User: The target is the archaeal addiction module toxin RelE.

Target sequence: MRNYEIKPYLKEILSKLSKKDKLMYERVLNKIEEIININDIEHYKNLRYDLKNKKRVHLGHFVLVFTYNKEVDAISFVDFGHHDEVYERDK

Starting nanobody: EVQLVESGGGLVQPGGSLRLSCAASGFVFFLYPMSWVRQAPGKGLEWIGEIDIDGNTNYNPSLKSLVTISRDNSKNTLYLQMNSLRAEDTATYYCTAGGGTGPLGGFNAKYWGQGTTVTVSS

Modelled complex:
């Protein structure tokens, strides 16, 4: 299991999601754990051309955003939401 | 490897108190709702209560005044405080992670510990 953190912004989103939509919360939690344990973390697509360390994974119309620091082999989970809204926030 | 390891069980006198611990490893503990479930000898599972990722608790109404569930996310540890113990509280106590809310959520949890045995006897 890689070193990881959940940024405070995402923690707040996850807290609300865990109460509002338990099925989607479980899907997000399963994806977070998959990403922490995957050998080939770099196969996930970058969010934008100029943010090579920011990666995204889709859960239907929603996206989970994380960064990977190769030097310390650590993951930082930063955002989750509808893909249009996440793109606007990530600017 | 996921592990949930309960500890703190043993022999206790009626009227006594006991605090059980559940040490977690191998998963993202602070993002999991947690619960306690017990099974008395020869009986089915009984849900004790749960604690969500924000620390809010819900309890089995018949046990509500006797138990307190807490968690320490910095230590990856779940706790069960039990007071005013009676012979009918003799059981194997399990911690669980994941699943839904309420008794069915606890019984259908993703991860289960091996259990710790509490015996209430004079």
């Amino acid at each position: 299991m890689r070193n990881y953190e959940i940024k405070p912004y995402l923690k707040e989103i996850l807290s609300k999601l865990s109460k509002k939509d338990k099925l989607m919360y479980e899907r997000v939690l399963n994806k977070i754990e998959e990403i922490i344990n995957i050998n080939d973390i770099e196969h996930y697509k970058n969010l934008r051309y100029d943010l090579k360390n920011k990666k995204r994974v889709h859960l239907g119309h929603f996206v989970l955003v994380f960064t990977y620091n190769k030097e310390v082999d650590a993951i930082s989970f930063v955002d989750f939401g509808h893909h249009d809204e996440v793109y606007e926030r990530d600017k | 490897e996921v592990q949930l390891v309960e500890s703190g069980g043993g022999l206790v006198q009626p009227g006594g108190s006991l605090r059980l611990s559940c040490a977690a490893s191998g998963f993202v503990f602070f993002l999991y709702p947690m619960s306690w479930v017990r099974q008395a000898p020869g009986k089915g599972l009984e849900w004790i209560g749960e604690i969500d990722i924000d620390g809010n608790t819900n309890y089995n109404p018949s046990l509500k005044s006797l138990v307190t569930i807490s968690r320490d996310n910095s230590k990856n540890t779940l706790y069960l405080q039990m007071n005013s113990l009676r012979a009918e509280d003799t059981a194997t106590y399990y911690c669980t992670a994941g699943g839904g809310t309420g008794p069915l959520g606890g019984f259908n949890a993703k991860y289960w510990g091996q259990g710790t045995t509490v015996t209430v006897s004079s």

Expert: Every structure and binding effect described here is computed, not measured.

User: Numbering each chain sequentially, what happens with the nanobody substitutions Leu31 to Val in CDR1 and Thr101 to Gln in CDR3?

Expert: Predicted affinity falls sharply, so the starting design stays. Leu31 nestles against the target's Ile6, Lys11, Leu14 and Leu29, with a backbone hydrogen bond to Tyr25, while Thr101 rests on target Lys22. The mutant cannot be placed reliably. Valine may fit that largely hydrophobic patch poorly, but either substitution could be responsible.

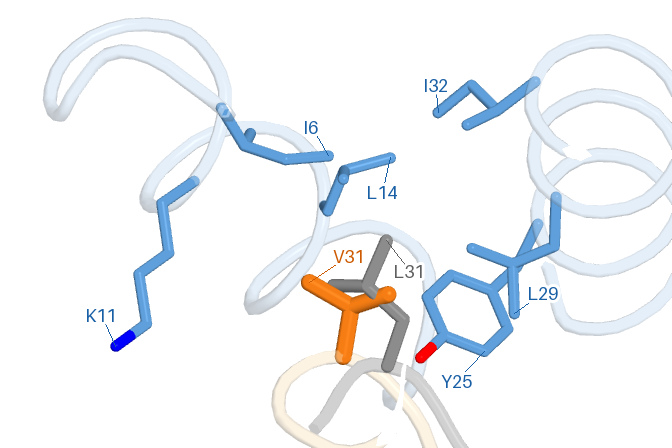
Leu31 to Val, with the old side chain gray, the new one orange, and target residues including Ile6, Leu14 and Leu29 blue. Dashes in these pictures mark polar contacts in a single prediction; the text goes by what most predictions agree on, which may be fewer bonds.

User: What about Asn58 to Tyr in CDR2 with Phe107 to Leu in CDR3?

Expert: This mutant is expected to be a stronger binder and becomes the best design so far. Neither position holds a lasting contact with the target before or after, so the contacts do not explain the gain.

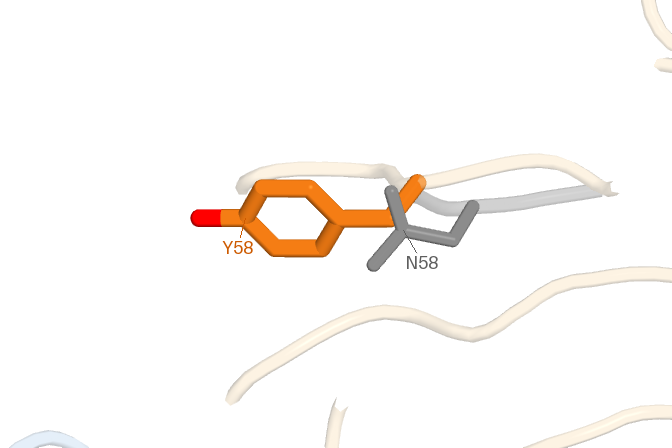
Asn58 to Tyr, with no target residue near enough to show.

User: Building on that, Leu31 to Ile with Asp52 to Glu in CDR2?

Expert: The modelled interface deteriorates badly, and both are dropped. Leu31 is well surrounded by target residues and Asp52 only grazes target Lys19, but the mutant has no dependable binding orientation. Isoleucine is similarly hydrophobic but branches nearer the backbone, so shape may matter at 31, though Glu52 could contribute.

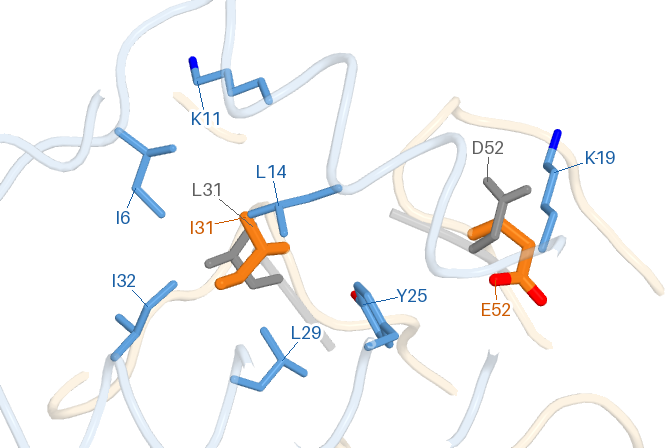
Leu31 to Ile and Asp52 to Glu, with target Ile6, Leu14, Lys19 and Leu29.

User: And Val28 to His, in CDR1?

Expert: It is predicted to diminish binding greatly and is discarded. Val28 lies against the target's Tyr4 and Glu33, hydrogen bonding to the latter through the backbone. With histidine, no convincing complex emerges, perhaps because the ring is too bulky here.

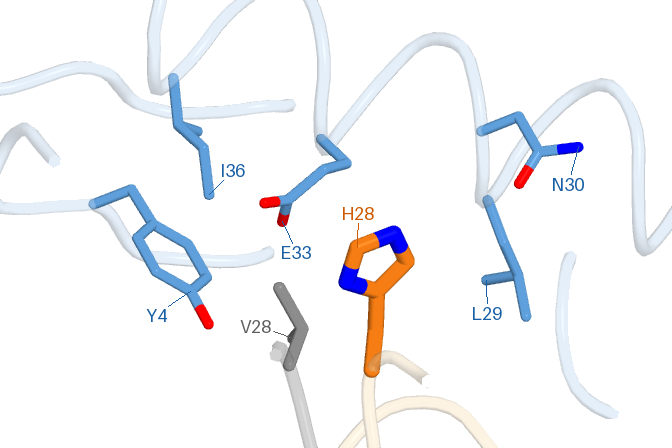
Val28 to His beside target Tyr4, Glu33 and Ile36.

User: How do Ile53 to Met and Asp54 to Ser fare in CDR2?

Expert: A far weaker binder is expected, so neither stays. Ile53 leans on target Ser15 and Tyr25, while Asp54 hydrogen bonds to that serine and forms a salt bridge with target Lys19. The mutant's placement is uncertain. Losing the charge pair plausibly hurts, but methionine's effect cannot be separated.

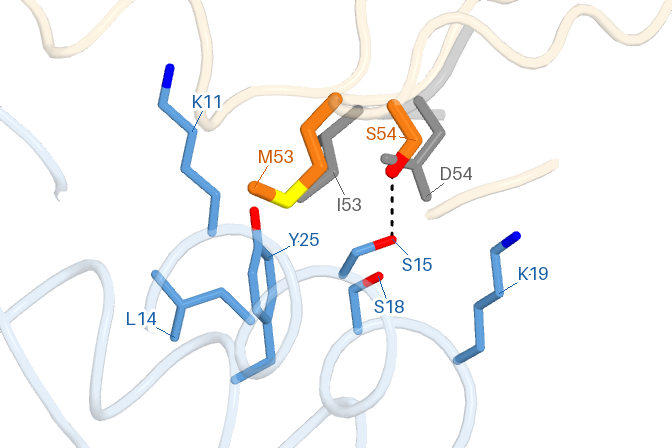
Ile53 to Met and Asp54 to Ser, with target Ser15, Lys19 and Tyr25.

User: What do Gly98 to Arg and Thr101 to Ser do in CDR3?

Expert: Predicted affinity rises, and both join the best design so far. Where Thr101 rested on target Lys22, Ser101 hydrogen bonds to target Glu26. Position 98, previously without a stable contact, now puts a positive charge near that same lysine. The hydrogen bond may outweigh the repulsion, although neither substitution is tested alone.

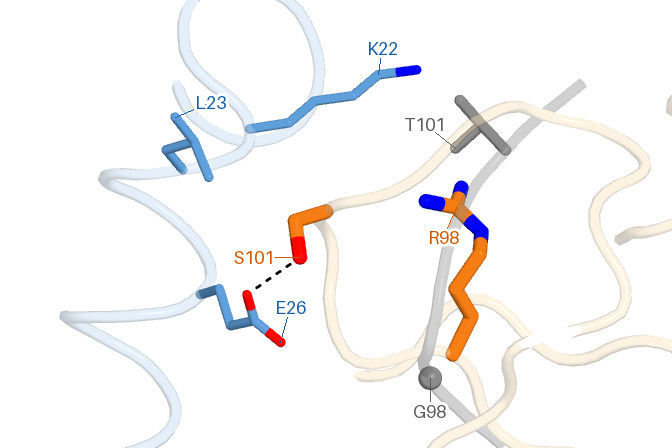
Gly98 to Arg and Thr101 to Ser near target Lys22 and Glu26, with the old binder overlaid on the new pose.

User: In the same loop, Gly100 to Glu?

Expert: The modelled interface deteriorates, so glycine stays. Gly100 brushes the target's Lys22 and Tyr25. Glutamate instead sits near negatively charged target Glu26, which loses its hydrogen bond with binder Ser101. Repulsion or added bulk may be disturbing the loop.

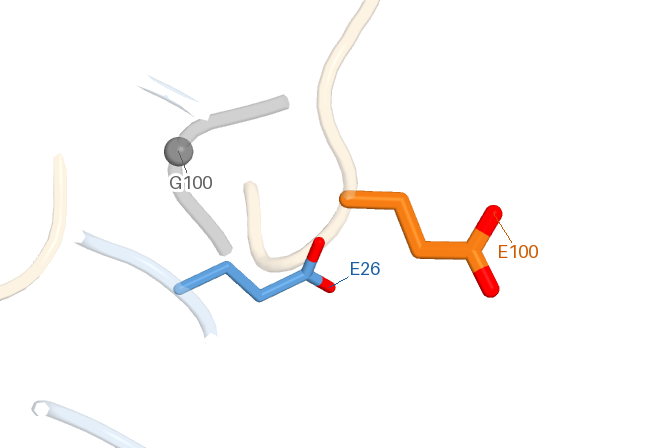
Gly100 to Glu near target Glu26, with the old binder overlaid on the new pose.

User: Tyr32 to Arg in CDR1, together with Gly99 to Ser in CDR3?

Expert: Predicted affinity falls, and the pair is set aside. Tyr32 lies against target Leu29 and Glu33, hydrogen bonding to the latter. Arginine still touches Leu29 and makes salt bridges with target Glu26 and Glu33, plus a hydrogen bond to Asn30. Gly99 skims target Tyr25, Glu26 and Leu29, serine only Glu26. Meanwhile, binder Leu31 loses target Leu14, and binder Ile53 loses target Ser15 and Tyr25. That packing seems worth more than the new charge pairs.

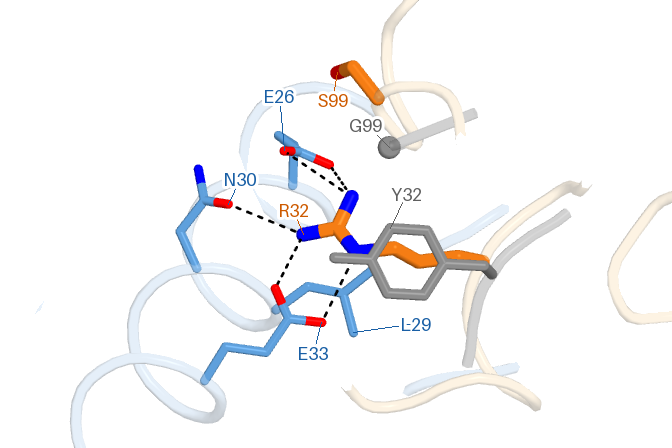
Tyr32 to Arg and Gly99 to Ser, with target Glu26, Leu29, Asn30 and Glu33.

User: What about Val28 to Trp with Leu31 to His?

Expert: This is expected to be a much weaker binder and is not kept. It has no trustworthy pose to compare with the original CDR1 packing. Tryptophan may crowd valine's site, and polar histidine may suit leucine's hydrophobic surroundings poorly.

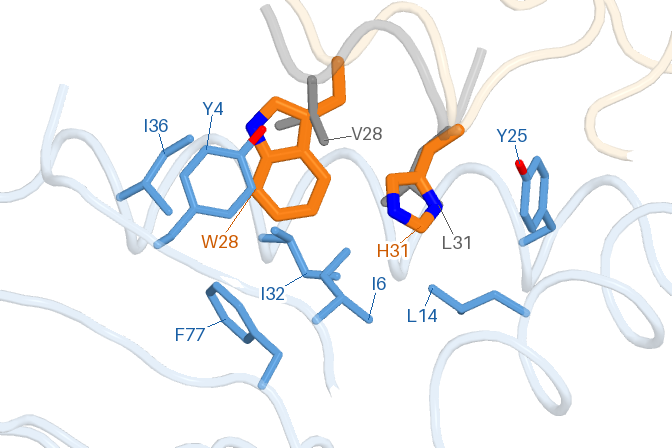
Val28 to Trp and Leu31 to His among target Tyr4, Ile6, Leu14 and Tyr25.

User: And Gly26 to Trp in CDR1 with Gly100 to Trp?

Expert: Predicted affinity falls steeply, so both glycines remain. Their glancing contacts become full packing, Trp26 on target Met1 and Trp100 on target Lys22, Tyr25 and Glu26. However, binder Leu31 leaves target Ile6, and binder Ile53 leaves target Ser15 and Tyr25. One or both rings may prop the nanobody out of position.

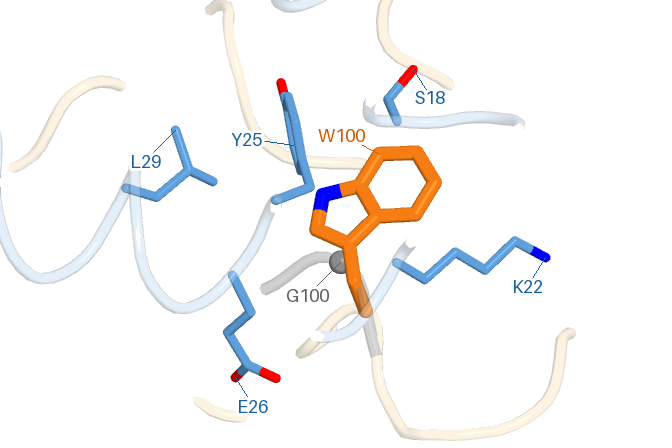
Gly100 to Trp beside target Lys22, Tyr25 and Glu26.

User: How about Tyr32 to Phe and Gly99 to Ile?

Expert: Together they are predicted to diminish binding severely, and neither is retained. Phenylalanine keeps tyrosine's packing on target Leu29 and Glu33 but lacks the hydroxyl for the hydrogen bond. Ile99 presses on target Glu26 and Leu29, which glycine only skimmed, and binder Leu31 loses target Ile6. The missing bond, crowding at 99, or both could account for this.

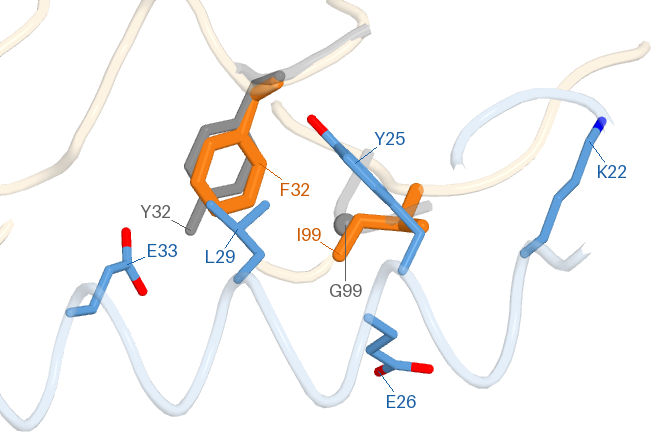
Tyr32 to Phe and Gly99 to Ile, with target Glu26, Leu29 and Glu33.

User: What does Phe30 to Leu do in CDR1?

Expert: The modelled interface improves, making this the best design so far. Leucine touches target Ile6 and Lys11 as phenylalanine did, and binder Ile53 gains a backbone hydrogen bond to that lysine. The smaller hydrophobic side chain may let CDR2 settle more favorably.

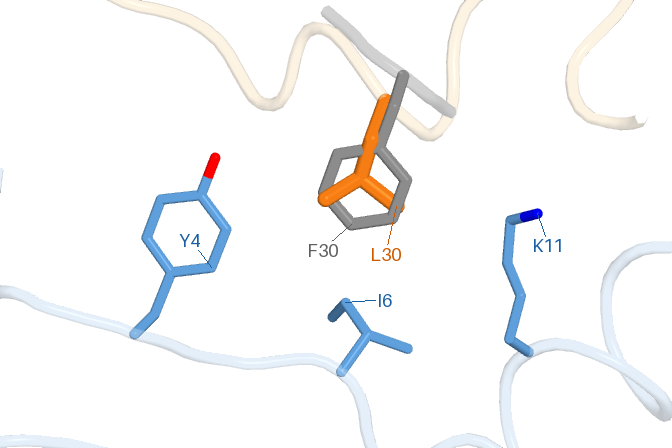
Phe30 to Leu beside target Tyr4, Ile6 and Lys11.

User: From there, Val28 to Trp with Lys110 to His in CDR3?

Expert: Predicted affinity falls a long way, and both are rejected. Val28 packs against target Tyr4 and Glu33, and Lys110 hydrogen bonds to target Asn30, but the mutant finds no reliable placement. Crowding at 28 would fit the earlier mutants, though His110 may share responsibility.

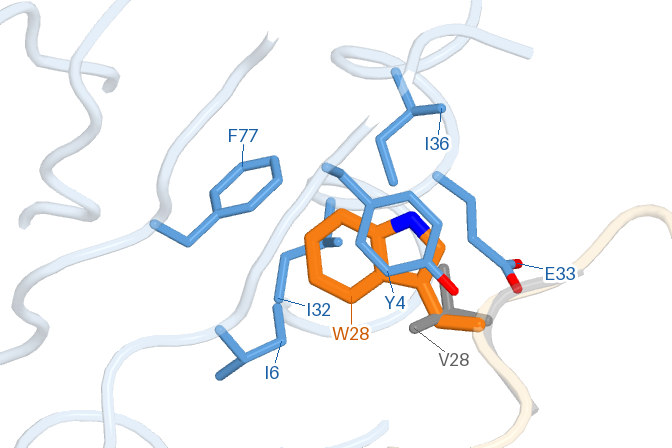
Val28 to Trp overlaid on the earlier design's pose, near target Tyr4, Glu33 and Ile36.

User: Gly55 to Asp, in CDR2?

Expert: Predicted affinity is essentially unchanged, and the best design so far keeps glycine. Neither residue engages the target consistently, which probably explains the tolerance.

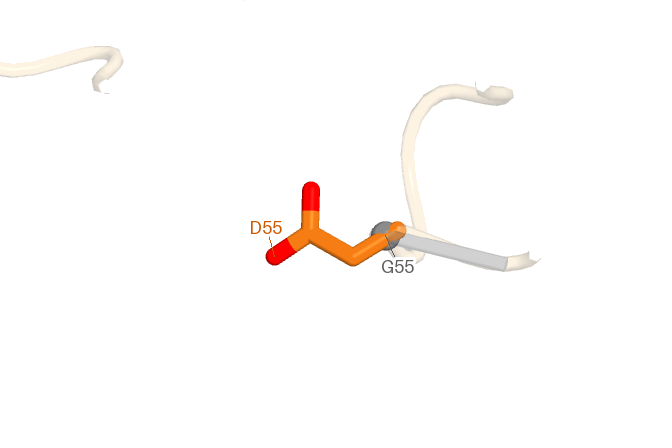
Gly55 to Asp, with no target residue close enough to appear.

User: And its neighbor, Asp54 to Leu?

Expert: The modelled interface deteriorates greatly, so aspartate stays. Leucine still touches target Ser15 and Lys19 but cannot supply the hydrogen bond or salt bridge. Binder Leu30 and Leu31 also lose their packing on target Lys11, suggesting that aspartate's polar contacts help seat CDR1 too.

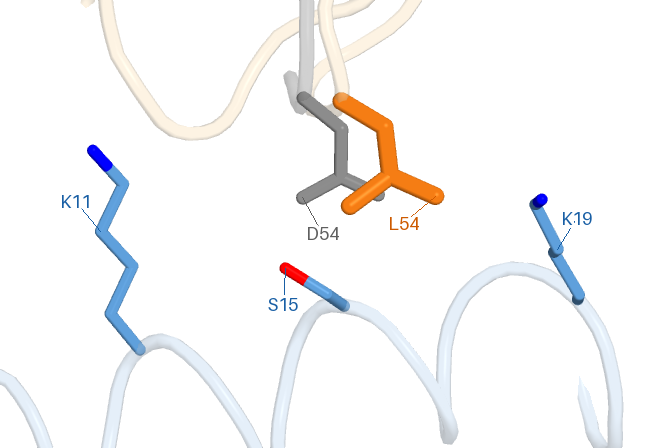
Asp54 to Leu beside target Lys11, Ser15 and Lys19.

User: What happens with Phe27 to Leu and Val28 to Ile in CDR1?

Expert: The mutant is expected to be a weaker binder and is not carried forward. Position 27 still grazes target Met1 and Glu33, but no longer Tyr4. Ile28 keeps valine's packing and reaches target Ile32 and Ile36, yet loses the backbone hydrogen bond to Glu33. Even a little extra bulk may shift the backbone, though Leu27 could also matter.

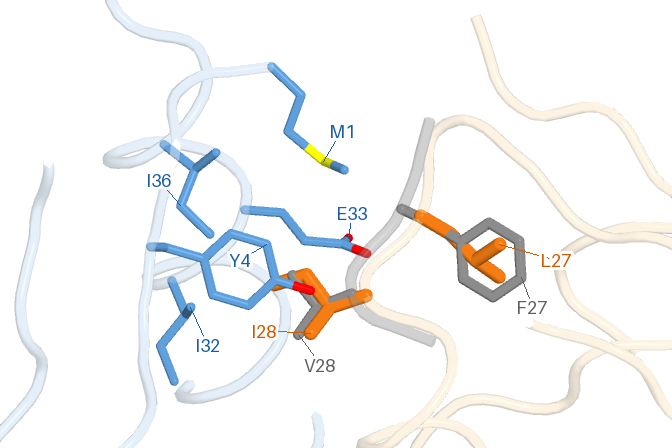
Phe27 to Leu and Val28 to Ile, with target Met1, Tyr4, Glu33 and Ile36.

User: Tyr32 to Trp with Asp54 to Glu?

Expert: These are predicted to diminish binding markedly, so neither is adopted. Trp32 keeps the contact with target Leu29 and the hydrogen bond to Glu33, but stops packing against that glutamate. Glu54 preserves the bonds to target Ser15 and Lys19 while approaching the like charge of target Glu12. Although binder Asp52 gains a salt bridge to target Lys19, target Lys11 loses its packing with binder Leu30 and Leu31 and its hydrogen bond with Ile53. Similar chemistry apparently cannot make up for altered geometry.

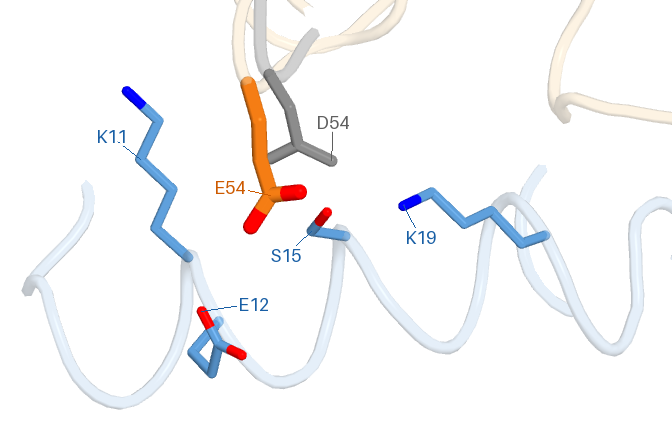
Asp54 to Glu among target Lys11, Glu12, Ser15 and Lys19.

User: And Leu31 to Phe?

Expert: Predicted affinity falls heavily, and leucine stays. Phenylalanine keeps leucine's contacts and adds packing on target Tyr25. Binder Tyr111 also gains a hydrogen bond to target Glu33, and binder Arg98 is no longer near target Lys22. But binder Ile53 loses both its hydrogen bond to target Lys11 and its packing on Tyr25, so the ring may fit at CDR2's expense.

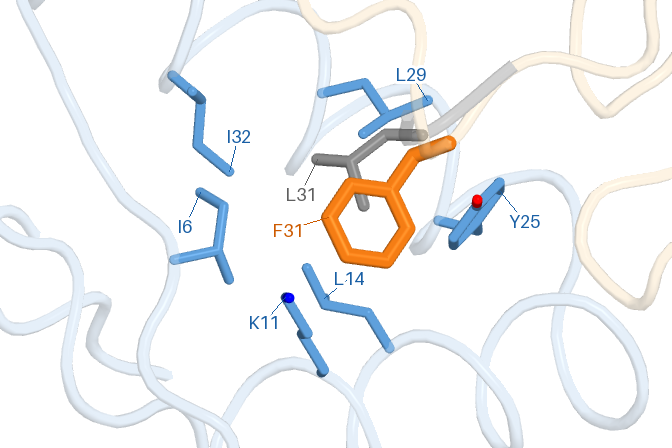
Leu31 to Phe among target Ile6, Lys11, Leu14, Tyr25 and Leu29.

User: Which design is best overall?

Expert: The one combining Phe30 to Leu, Asn58 to Tyr, Gly98 to Arg, Thr101 to Ser and Phe107 to Leu. It is expected to be a far stronger binder than the starting nanobody, and its interface is modelled with confidence.

Final sequence: EVQLVESGGGLVQPGGSLRLSCAASGFVFLLYPMSWVRQAPGKGLEWIGEIDIDGNTYYNPSLKSLVTISRDNSKNTLYLQMNSLRAEDTATYYCTARGGSGPLGGLNAKYWGQGTTVTVSS

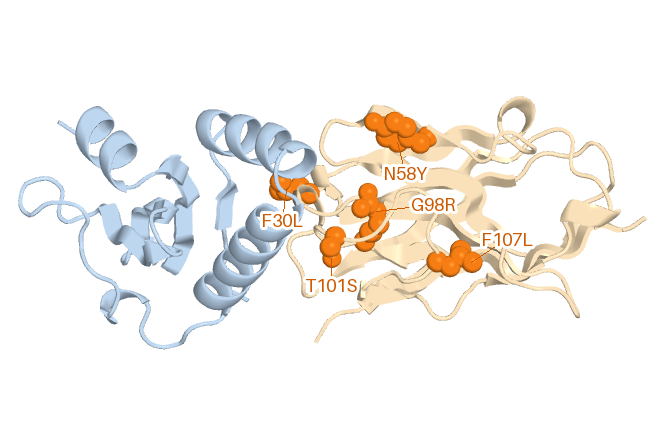
The final complex, with the target pale blue, the binder pale orange and side chains that differ from the start as orange spheres.

User: What does this target want from a binder?

Expert: The predictions favor compact hydrophobic side chains in CDR1: Val28 against target Tyr4 and Glu33, Leu30 against target Ile6 and Lys11, and Leu31 in the target's Ile6, Leu14 and Leu29 patch. Tyr32 adds a ring and a hydrogen bond to target Glu33.

In CDR2, they favor hydrophobic Ile53 on target Ser15 and Tyr25, with short, acidic Asp54 bonding to target Ser15 and Lys19. In CDR3, they favor keeping glycine at 99 and 100, with hydrogen bonds from Ser101 to target Glu26 and from Lys110 to target Asn30. The preferences at 28, 30, 31, 54 and 100 have support from single substitutions, while the others rest on paired ones.

They disfavor larger residues at 28, replacing Leu31 or Asp54, and negative charge near target Glu26. Above all, they argue against gaining new contacts at the cost of those that binder Leu31 and Ile53 already make.